User: The target is a DUF3168 domain-containing protein from Myroides.

Target sequence: MREVSEMLYKYFTSSEVFKKEMEEKLFPIYASEAKEFPFAVYNIGEVPYLTKDARSFPITLSLCYQPESYLSAIDFADKMKELVEEMDNAEWMSSQTVFDDESQYMYVNINFNVIQ

Starting nanobody, numbered sequentially along its chain: EVQLVESGGGVVQPGGSLRLSCAASGFSISDYFMYWYRQAAGIERELIASIITETRTTYVDSVKGRFTISRDNSENTMYLQMNSLRAEDTGLYYCTAVPKYADWDSKDKGIYWGQGTLVTVSS

Predicted complex (target, then binder):
Amino acid sequence: MREVSEMLYKYFTSSEVFKKEMEEKLFPIYASEAKEFPFAVYNIGEVPYLTKDARSFPITLSLCYQPESYLSAIDFADKMKELVEEMDNAEWMSSQTVFDDESQYMYVNINFNVIQ
Amino acid sequence: EVQLVESGGGVVQPGGSLRLSCAASGFSISDYFMYWYRQAAGIERELIASIITETRTTYVDSVKGRFTISRDNSENTMYLQMNSLRAEDTGLYYCTAVPKYADWDSKDKGIYWGQGTLVTVSS
């Protein structure tokens, strides 16, 4: 868990593509409400104990934008797909755009697995 | 078949008014964020107004107080009321609609653009 969290943080925040859009604004899922847009949030799902020699960690990376910046969010999400596909130990799964009525944020959720 | 069709553009004197329409077919605009963009000759297309909800609208500073974005879900049409028009408002006006929820793994699903309507402000 912690090792995967540290690897994700280092991988994305050292990428020039990520830094240009997000700087170092990559936070665990309980990030403060007072974030400046855009920012990214990650969640590491529960790891099945049935994995013997390699563990698959389901990751959701949420790109958080205001809906007025919808096209910028989509453009950046395309670049994030490339970054995930360049990871040695990752498998792209899916992505969705969601508007949350309570927070009034737009999210692009990027789902992928990390194998360690 | 999905379409956005703009209308209402034309030639108008400075200080005049125009009302643009963006009629949608093939989908319900109530499920979408909608935007007006403007493109003047030799300039990149710029976002000028957005309607996120009926009470959440935004405008670029150059049009605040002069332009009003609205929509009528029962007519499936978005509008741009343009008052106190200036020469710098001349350009091609596009509407766009993007979904509130999308399974993004399908290419280009749900992002729609109109073909544009020309507004010319000249004396």
């Amino acid at each position: 868990m912690r090792e995967v969290s540290e690897m994700l943080y280092k991988y994305f925040t050292s990428s020039e593509v990520f830094k240009k859009e997000m700087e170092e604004k990559l936070f665990p899922i309980y990030a403060s409400e007072a974030k400046e847009f855009p920012f990214a949030v990650y969640n590491i799902g529960e790891v099945p104990y049935l994995t013997k020699d390699a563990r698959s960690f389901p990751i959701t990376l949420s790109l958080c934008y205001q809906p007025e910046s919808y096209l910028s969010a989509i453009d950046f999400a395309d670049k994030m797909k490339e970054l995930v596909e360049e990871m040695d130990n990752a498998e792209w799964m899916s992505s969705q755009t969601v508007f949350d009525d309570e927070s009034q944020y737009m999210y692009v959720n990027i789902n992928f697995n990390v194998i360690q | 078949e999905v379409q956005l069709v703009e209308s209402g553009g034309g030639v108008v004197q400075p200080g005049g008014s125009l009302r643009l329409s963006c009629a949608a077919s093939g989908f319900s605009i109530s499920d979408y964020f909608m935007y007006w963009y403007r493109q003047a000759a030799g300039i990149e297309r710029e976002l000028i107004a957005s309607i996120i909800t009926e009470t959440r609208t935004t405008y670029v500073d150059s049009v605040k107080g002069r332009f009003t974005i609205s929509r009528d879900n029962s007519e499936n049409t978005m509008y741009l009321q343009m008052n106190s028009l200036r020469a710098e408002d001349t350009g091609l006006y596009y509407c766009t609609a993007v979904p509130k929820y999308a399974d993004w793994d399908s290419k280009d699903k749900g992002i729609y653009w109109g073909q544009g309507t020309l507004v010319t402000v000249s004396s």

Reply: All structures and binding effects here come from computed models of the complex, not from measurements.

User: What does the framework edit S50N do?

Reply: The binder's Ser50 only grazes target Glu68. With asparagine, predicted binding is weaker, so the starting design stays. Asn50 presses against Glu68, and binder Asp105 loses its hydrogen bond to the target backbone. The larger side chain may crowd this spot.

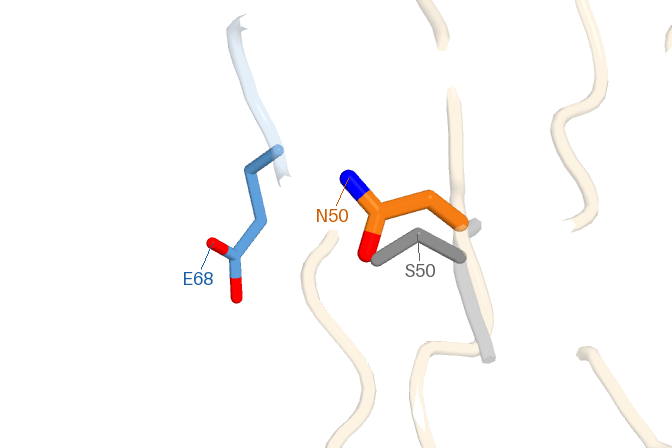
S50N beside target Glu68, with the old side chain gray, the new one orange and target residues blue. Only one of the repeated predictions is pictured each time, with dashes for its possible hydrogen bonds; the text counts only contacts that most of the models share.

User: What about D105V, in CDR3?

Reply: Binder Asp105 rests against target Ser94 and hydrogen-bonds to the backbone of Ser95. The edit is predicted to be tolerated, with no gain, and is not kept. Valine trades those interactions for contact with Ser95, suggesting that aspartate's bond is dispensable.

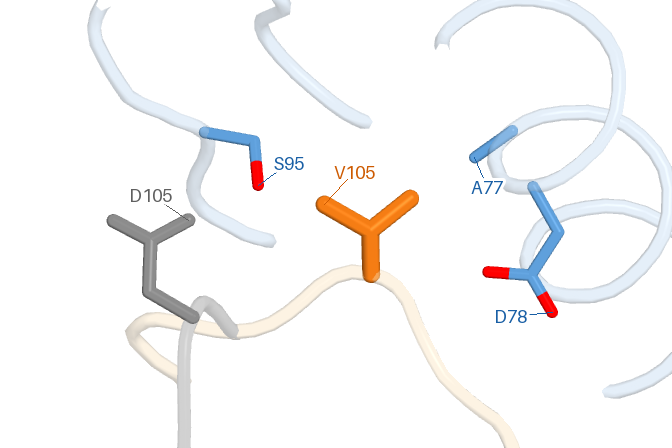
D105V near target Ala77, Asp78 and Ser95, with the old binder laid onto the new pose.

User: And D103S, in the same loop?

Reply: Binder Asp103 has only glancing contact with target Ser95. Predicted binding is essentially unchanged, and the start remains the best design so far. Serine just brushes target Ser95 and Gln96, so neither side chain seems to contribute much.

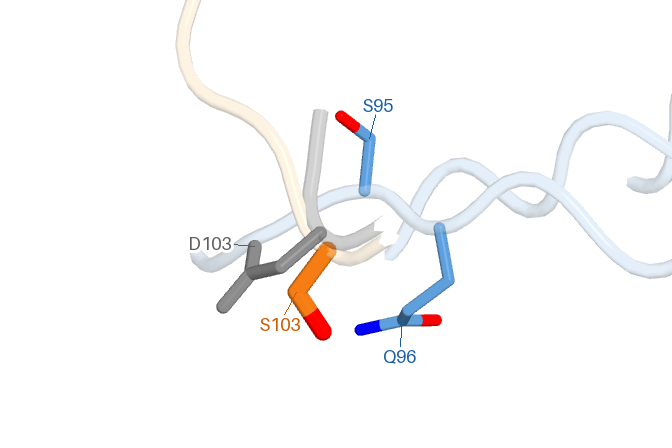
D103S beside target Ser95 and Gln96.

User: How does R56K fare?

Reply: Arg56, in CDR2, lies against target Pro67, forms a salt bridge with Glu68 and hydrogen-bonds to the backbone of Gln104. The lysine design is predicted to bind worse and is set aside. Its pose is too uncertain to read contacts from, but positive charge alone apparently cannot replace arginine's longer reach and flat, hydrogen-bonding tip.

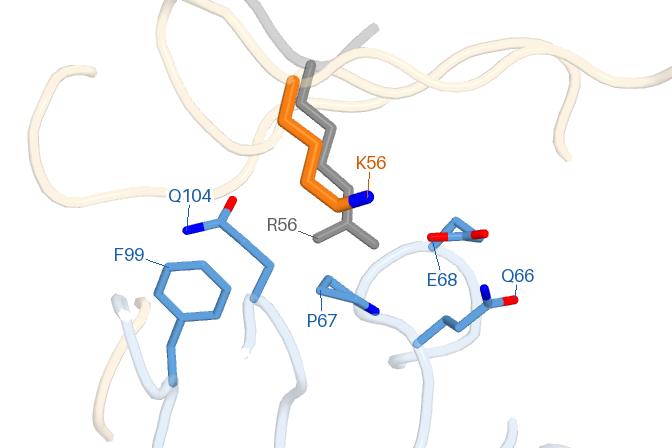
R56K with target Gln66, Pro67, Glu68, Phe99 and Gln104.

User: And R56T?

Reply: This replaces the same arginine next to target Pro67, Glu68 and Gln104. Predicted binding is much weaker, so arginine stays. Again no reliable pose emerges. Threonine is short and uncharged, and giving up both reach and charge plausibly explains the larger penalty.

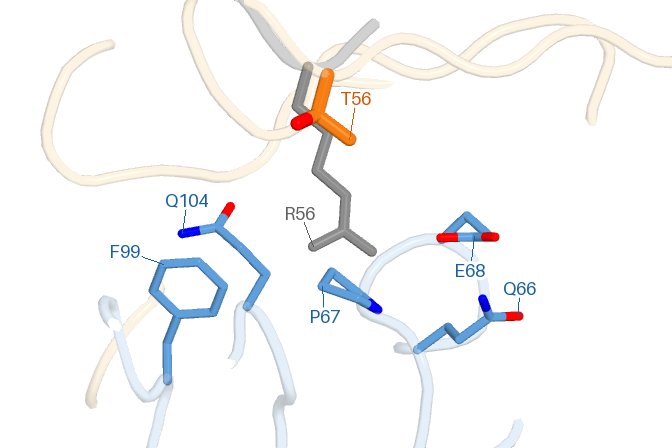
R56T with target Gln66, Pro67, Glu68, Phe99 and Gln104.

User: What happens with P99A?

Reply: Pro99, in CDR3, scarcely reaches target Tyr70. The predicted effect is positive, and this becomes the best design so far. Alanine makes no consistent target contact, and some contacts elsewhere disappear, so the interface does not explain the gain. Removing proline's ring may let the loop settle more comfortably.

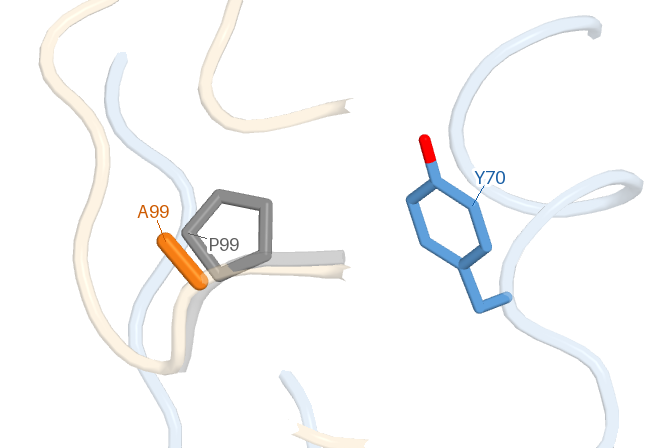
P99A beside target Tyr70.

User: With Ala99 in place, what does I52W do?

Reply: Ile52, in CDR2, sits against target Pro67 and Glu68. The edit is predicted to be very damaging and is dropped. Tryptophan still touches both, but binder Phe33 and Arg56 lose contact with Pro67, and the Arg56 salt bridge breaks. The bulky ring probably displaces its neighbours.

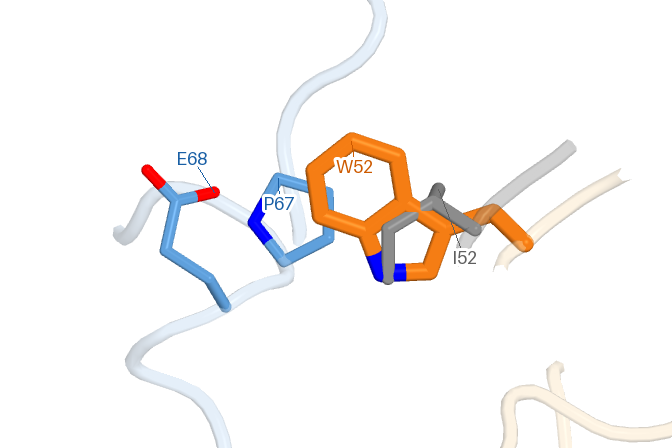
I52W beside target Pro67 and Glu68.

User: What about D105N?

Reply: In the best design so far, binder Asp105 has no lasting contact with the target. The asparagine design is expected to be a stronger binder, so D105N is carried forward with P99A. Asn105 only skims target Trp92, too little to explain the result. Since valine brought no gain on the starting design, the benefit may lie in losing the charge while staying polar.

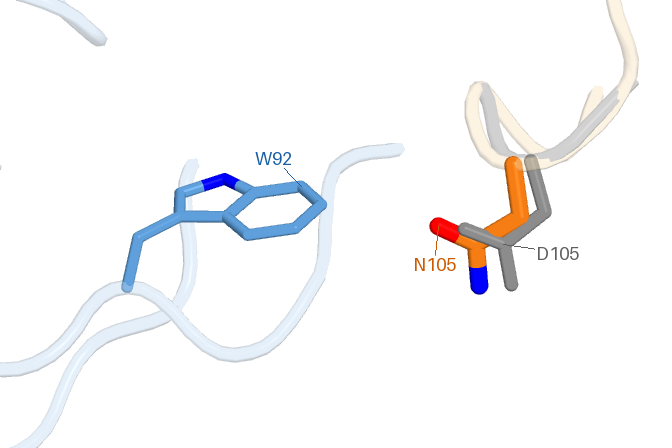
D105N beside target Trp92.

User: How does R56Y compare?

Reply: Binder Arg56 still forms its salt bridge with target Glu68. The tyrosine design is predicted to bind far worse and is discarded. Tyr56 hydrogen-bonds to Glu68, while binder Ile52 loses touch with that residue. A neutral hydrogen bond seems a poor substitute for the charge pair, consistent with threonine also faring badly.

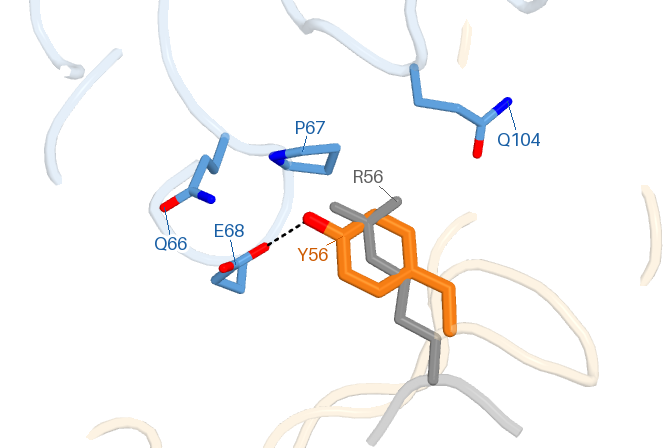
R56Y with target Gln66, Pro67, Glu68 and Gln104.

User: And S50I?

Reply: Binder Ser50 is just within reach of target Glu68. The predicted effect is negative, and serine stays. Isoleucine leans on Glu68, but binder Tyr35 and Ile52 no longer do. It may be competing for space that its neighbours already use well.

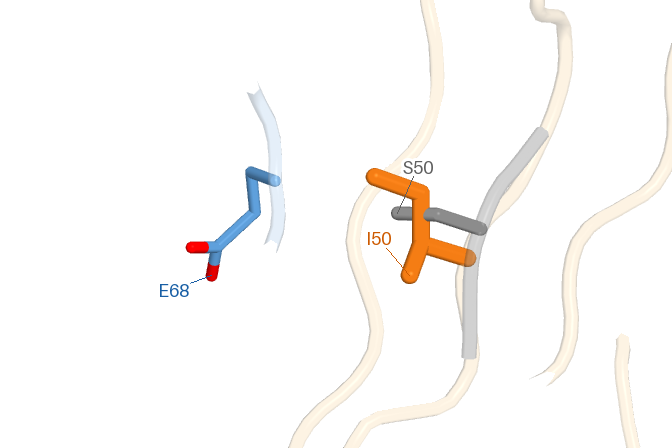
S50I beside target Glu68.

User: What does W104Y do?

Reply: Trp104, in CDR3, nestles between the target's helix residues Ile74 and Ala77 and strand residues Ser95, Gln96 and Val108. It also hydrogen-bonds to Thr97 and pairs backbones with Ser95. With tyrosine, predicted binding is far weaker, so tryptophan is retained. Tyr104 gains hydrogen bonds to target Asp78 and the Ile74 backbone, but loses Gln96, Thr97 and Val108. The new polar bonds apparently cannot make up for a less completely filled pocket.

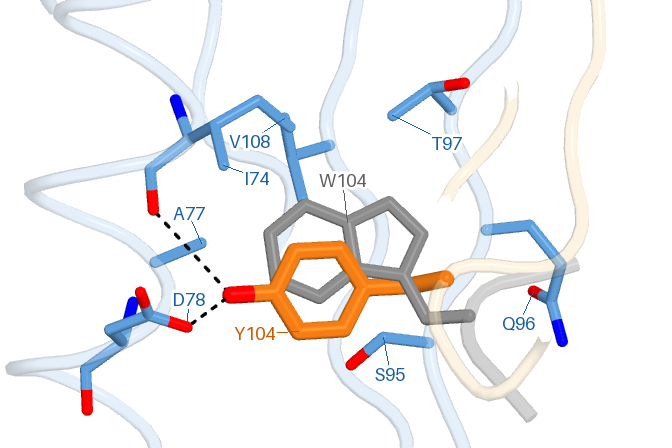
W104Y among target Ile74, Ala77, Asp78, Ser95, Gln96, Thr97 and Val108.

User: What about N105Y?

Reply: Binder Asn105 lightly brushes target Trp92. This design is expected to be a weaker binder and is not kept. Tyrosine finds no stable partner on the target, which fits a position that has little use for a large ring.

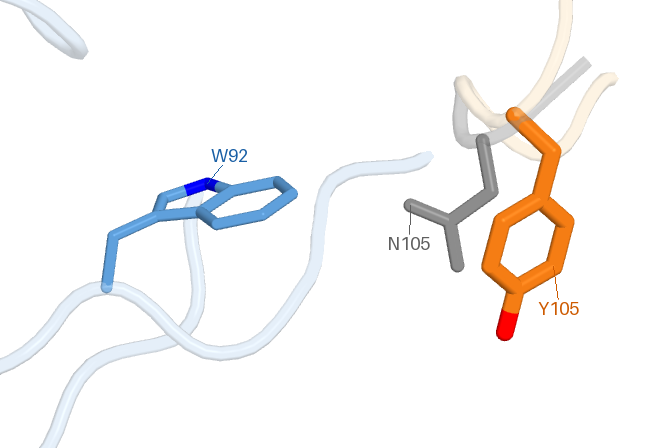
N105Y beside target Trp92.

User: And I52N?

Reply: Binder Ile52 provides a nonpolar surface for target Pro67 and Glu68. The predicted effect is strongly negative, so isoleucine stays. Asparagine holds no steady contact, and target Glu68 loses both its salt bridge to binder Arg56 and its contact with binder Thr58. Together with tryptophan's result, this suggests that isoleucine's shape helps support the salt bridge.

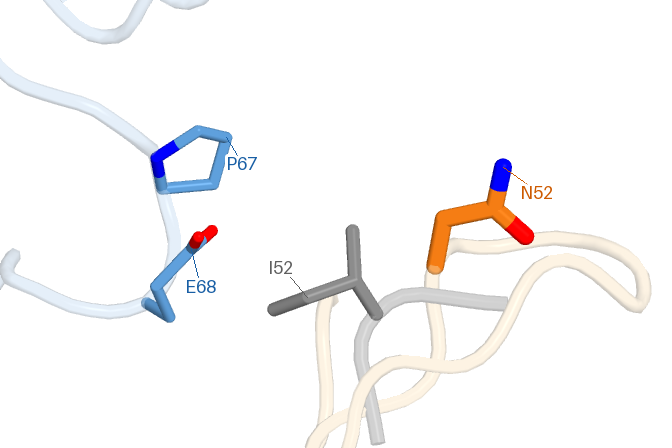
I52N beside target Pro67 and Glu68.

User: How does S50R fare?

Reply: Binder Ser50 makes only marginal contact with the target's acidic Glu68. Arginine is predicted to be highly damaging and is rejected. There is no dependable pose to interpret, but every larger residue tried here does worse, so limited room probably outweighs any charge attraction.

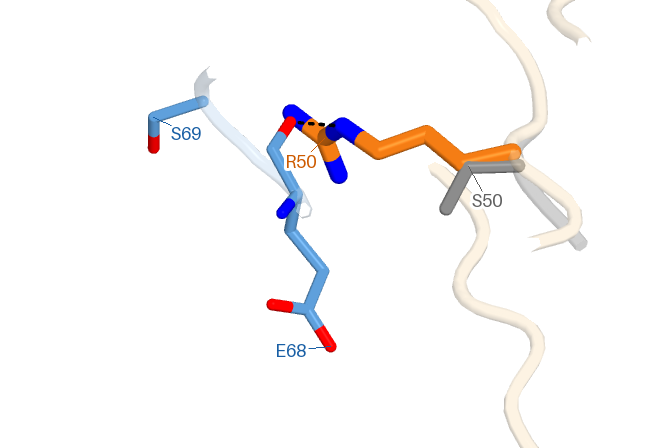
S50R near target Glu68 and Ser69.

User: What happens with K109N?

Reply: Lys109, in CDR3, forms a salt bridge with Asp78 on the target's helix. The new design is predicted to bind worse, and lysine remains. Asn109 merely grazes target Tyr70. Losing the charge pair is the likely cost, even though binder Asn105 gains hydrogen bonds to the target backbone.

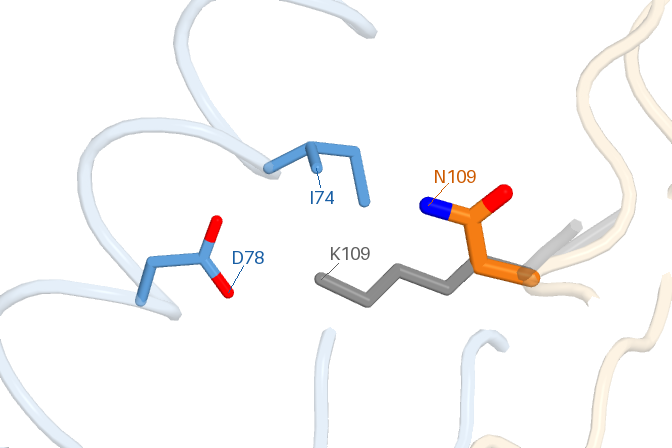
K109N near target Ile74 and Asp78.

User: And A102T?

Reply: Ala102, in CDR3, shares a backbone hydrogen bond with target Thr97. Predicted binding is weaker with threonine, so the edit is dropped. That bond survives, but binder Phe33 loses target Met106, and binder Tyr35 and Thr96 lose target Leu71. The branched side chain may alter how the loop sits, although gains elsewhere leave the cause unclear.

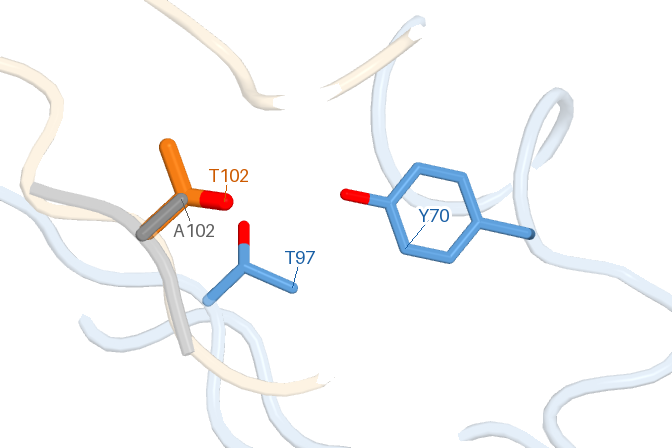
A102T near target Tyr70 and Thr97.

User: What about I111M?

Reply: Ile111, in CDR3, lies against Leu71 and Ile74 on the target's helix. Methionine is predicted to be tolerated without advantage, leaving the best design so far unchanged. It touches target Tyr70 and Leu71, so this patch seems to accept either hydrophobic shape.

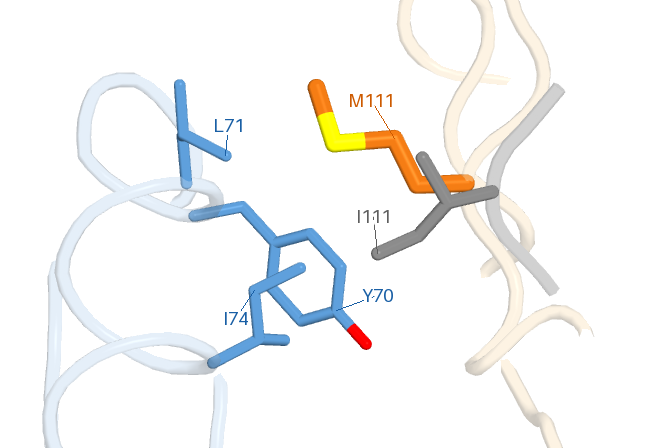
I111M beside target Tyr70, Leu71 and Ile74.

User: What does V98G do?

Reply: The binder's Val98, in CDR3, contacts target Tyr70 and Leu71. The edit is predicted to be advantageous and joins P99A and D105N. Glycine itself hardly reaches Tyr70, but binder Phe33 and Tyr35 now close against that residue, and the backbone of binder Ala99 hydrogen-bonds to it. Removing the side chain probably lets Tyr70 sit more snugly, outweighing contacts lost at target Leu71 and Met106.

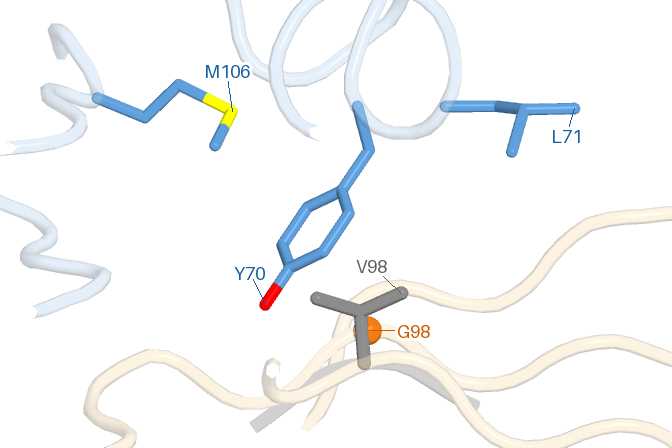
V98G near target Tyr70, Leu71 and Met106.

User: And K100L?

Reply: Lys100, in CDR3, lies along target Phe99, and their backbones share a hydrogen bond. The leucine design is expected to be a much weaker binder and is not kept. The pose shifts, placing Leu100 against target Cys64 and Tyr107, while binder Asn105 loses target Trp92, Met93 and Ser94. The hydrophobic replacement may favor another placement at the expense of pairing along the strand.

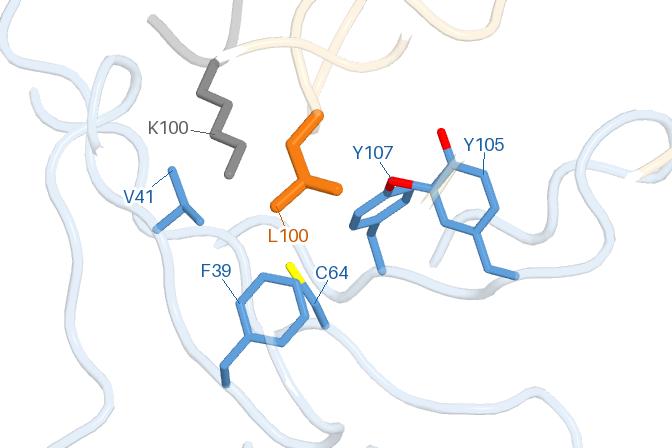
K100L with target Phe39, Val41, Cys64, Tyr105 and Tyr107, and the old binder laid onto the new pose.

User: Which design is best overall?

Reply: The one combining V98G, P99A and D105N, which is predicted to bind far better than the start and has a confidently modelled interface.

Its sequence: EVQLVESGGGVVQPGGSLRLSCAASGFSISDYFMYWYRQAAGIERELIASIITETRTTYVDSVKGRFTISRDNSENTMYLQMNSLRAEDTGLYYCTAGAKYADWNSKDKGIYWGQGTLVTVSS

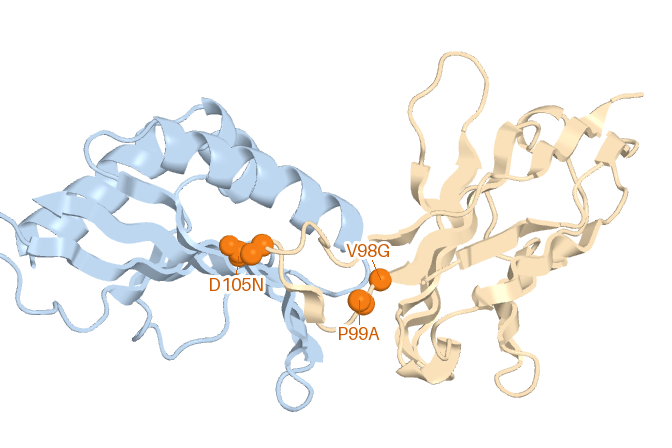
The whole final complex, with the target pale blue, the binder pale orange and side chains that differ from the start as orange spheres.

User: What does this target want from a binder?

Reply: The predictions favor a CDR3 that runs along the target's strand, with binder Lys100, Ala102 and Trp104 pairing backbones with target Phe99, Thr97 and Ser95, respectively. Their side chains matter too: lysine is preferred to leucine at 100, alanine to threonine at 102, and tryptophan to tyrosine in the pocket between helix and strand. Small, neutral, polar Asn105 extends the contact to the backbone of target Met93.

At the target's helix, the models favor room for Tyr70, with glycine at binder position 98, alanine at 99 and the binder's aromatic Phe33 and Tyr35 alongside. Binder Tyr37, Trp113 and a hydrophobic residue at 111 cover target Leu71, while binder Lys109 supplies a positive charge for target Asp78.

At the target's Pro67 and Glu68 loop, they favor binder Arg56 for the salt bridge, medium-sized nonpolar Ile52 beside it and small Ser50. The edits to avoid, by these predictions, are adding bulk at binder position 50, placing a bulky or polar residue at 52, replacing Arg56 even with lysine, shrinking Trp104, putting a large ring at 105, and swapping Lys100 or Lys109 for an uncharged residue.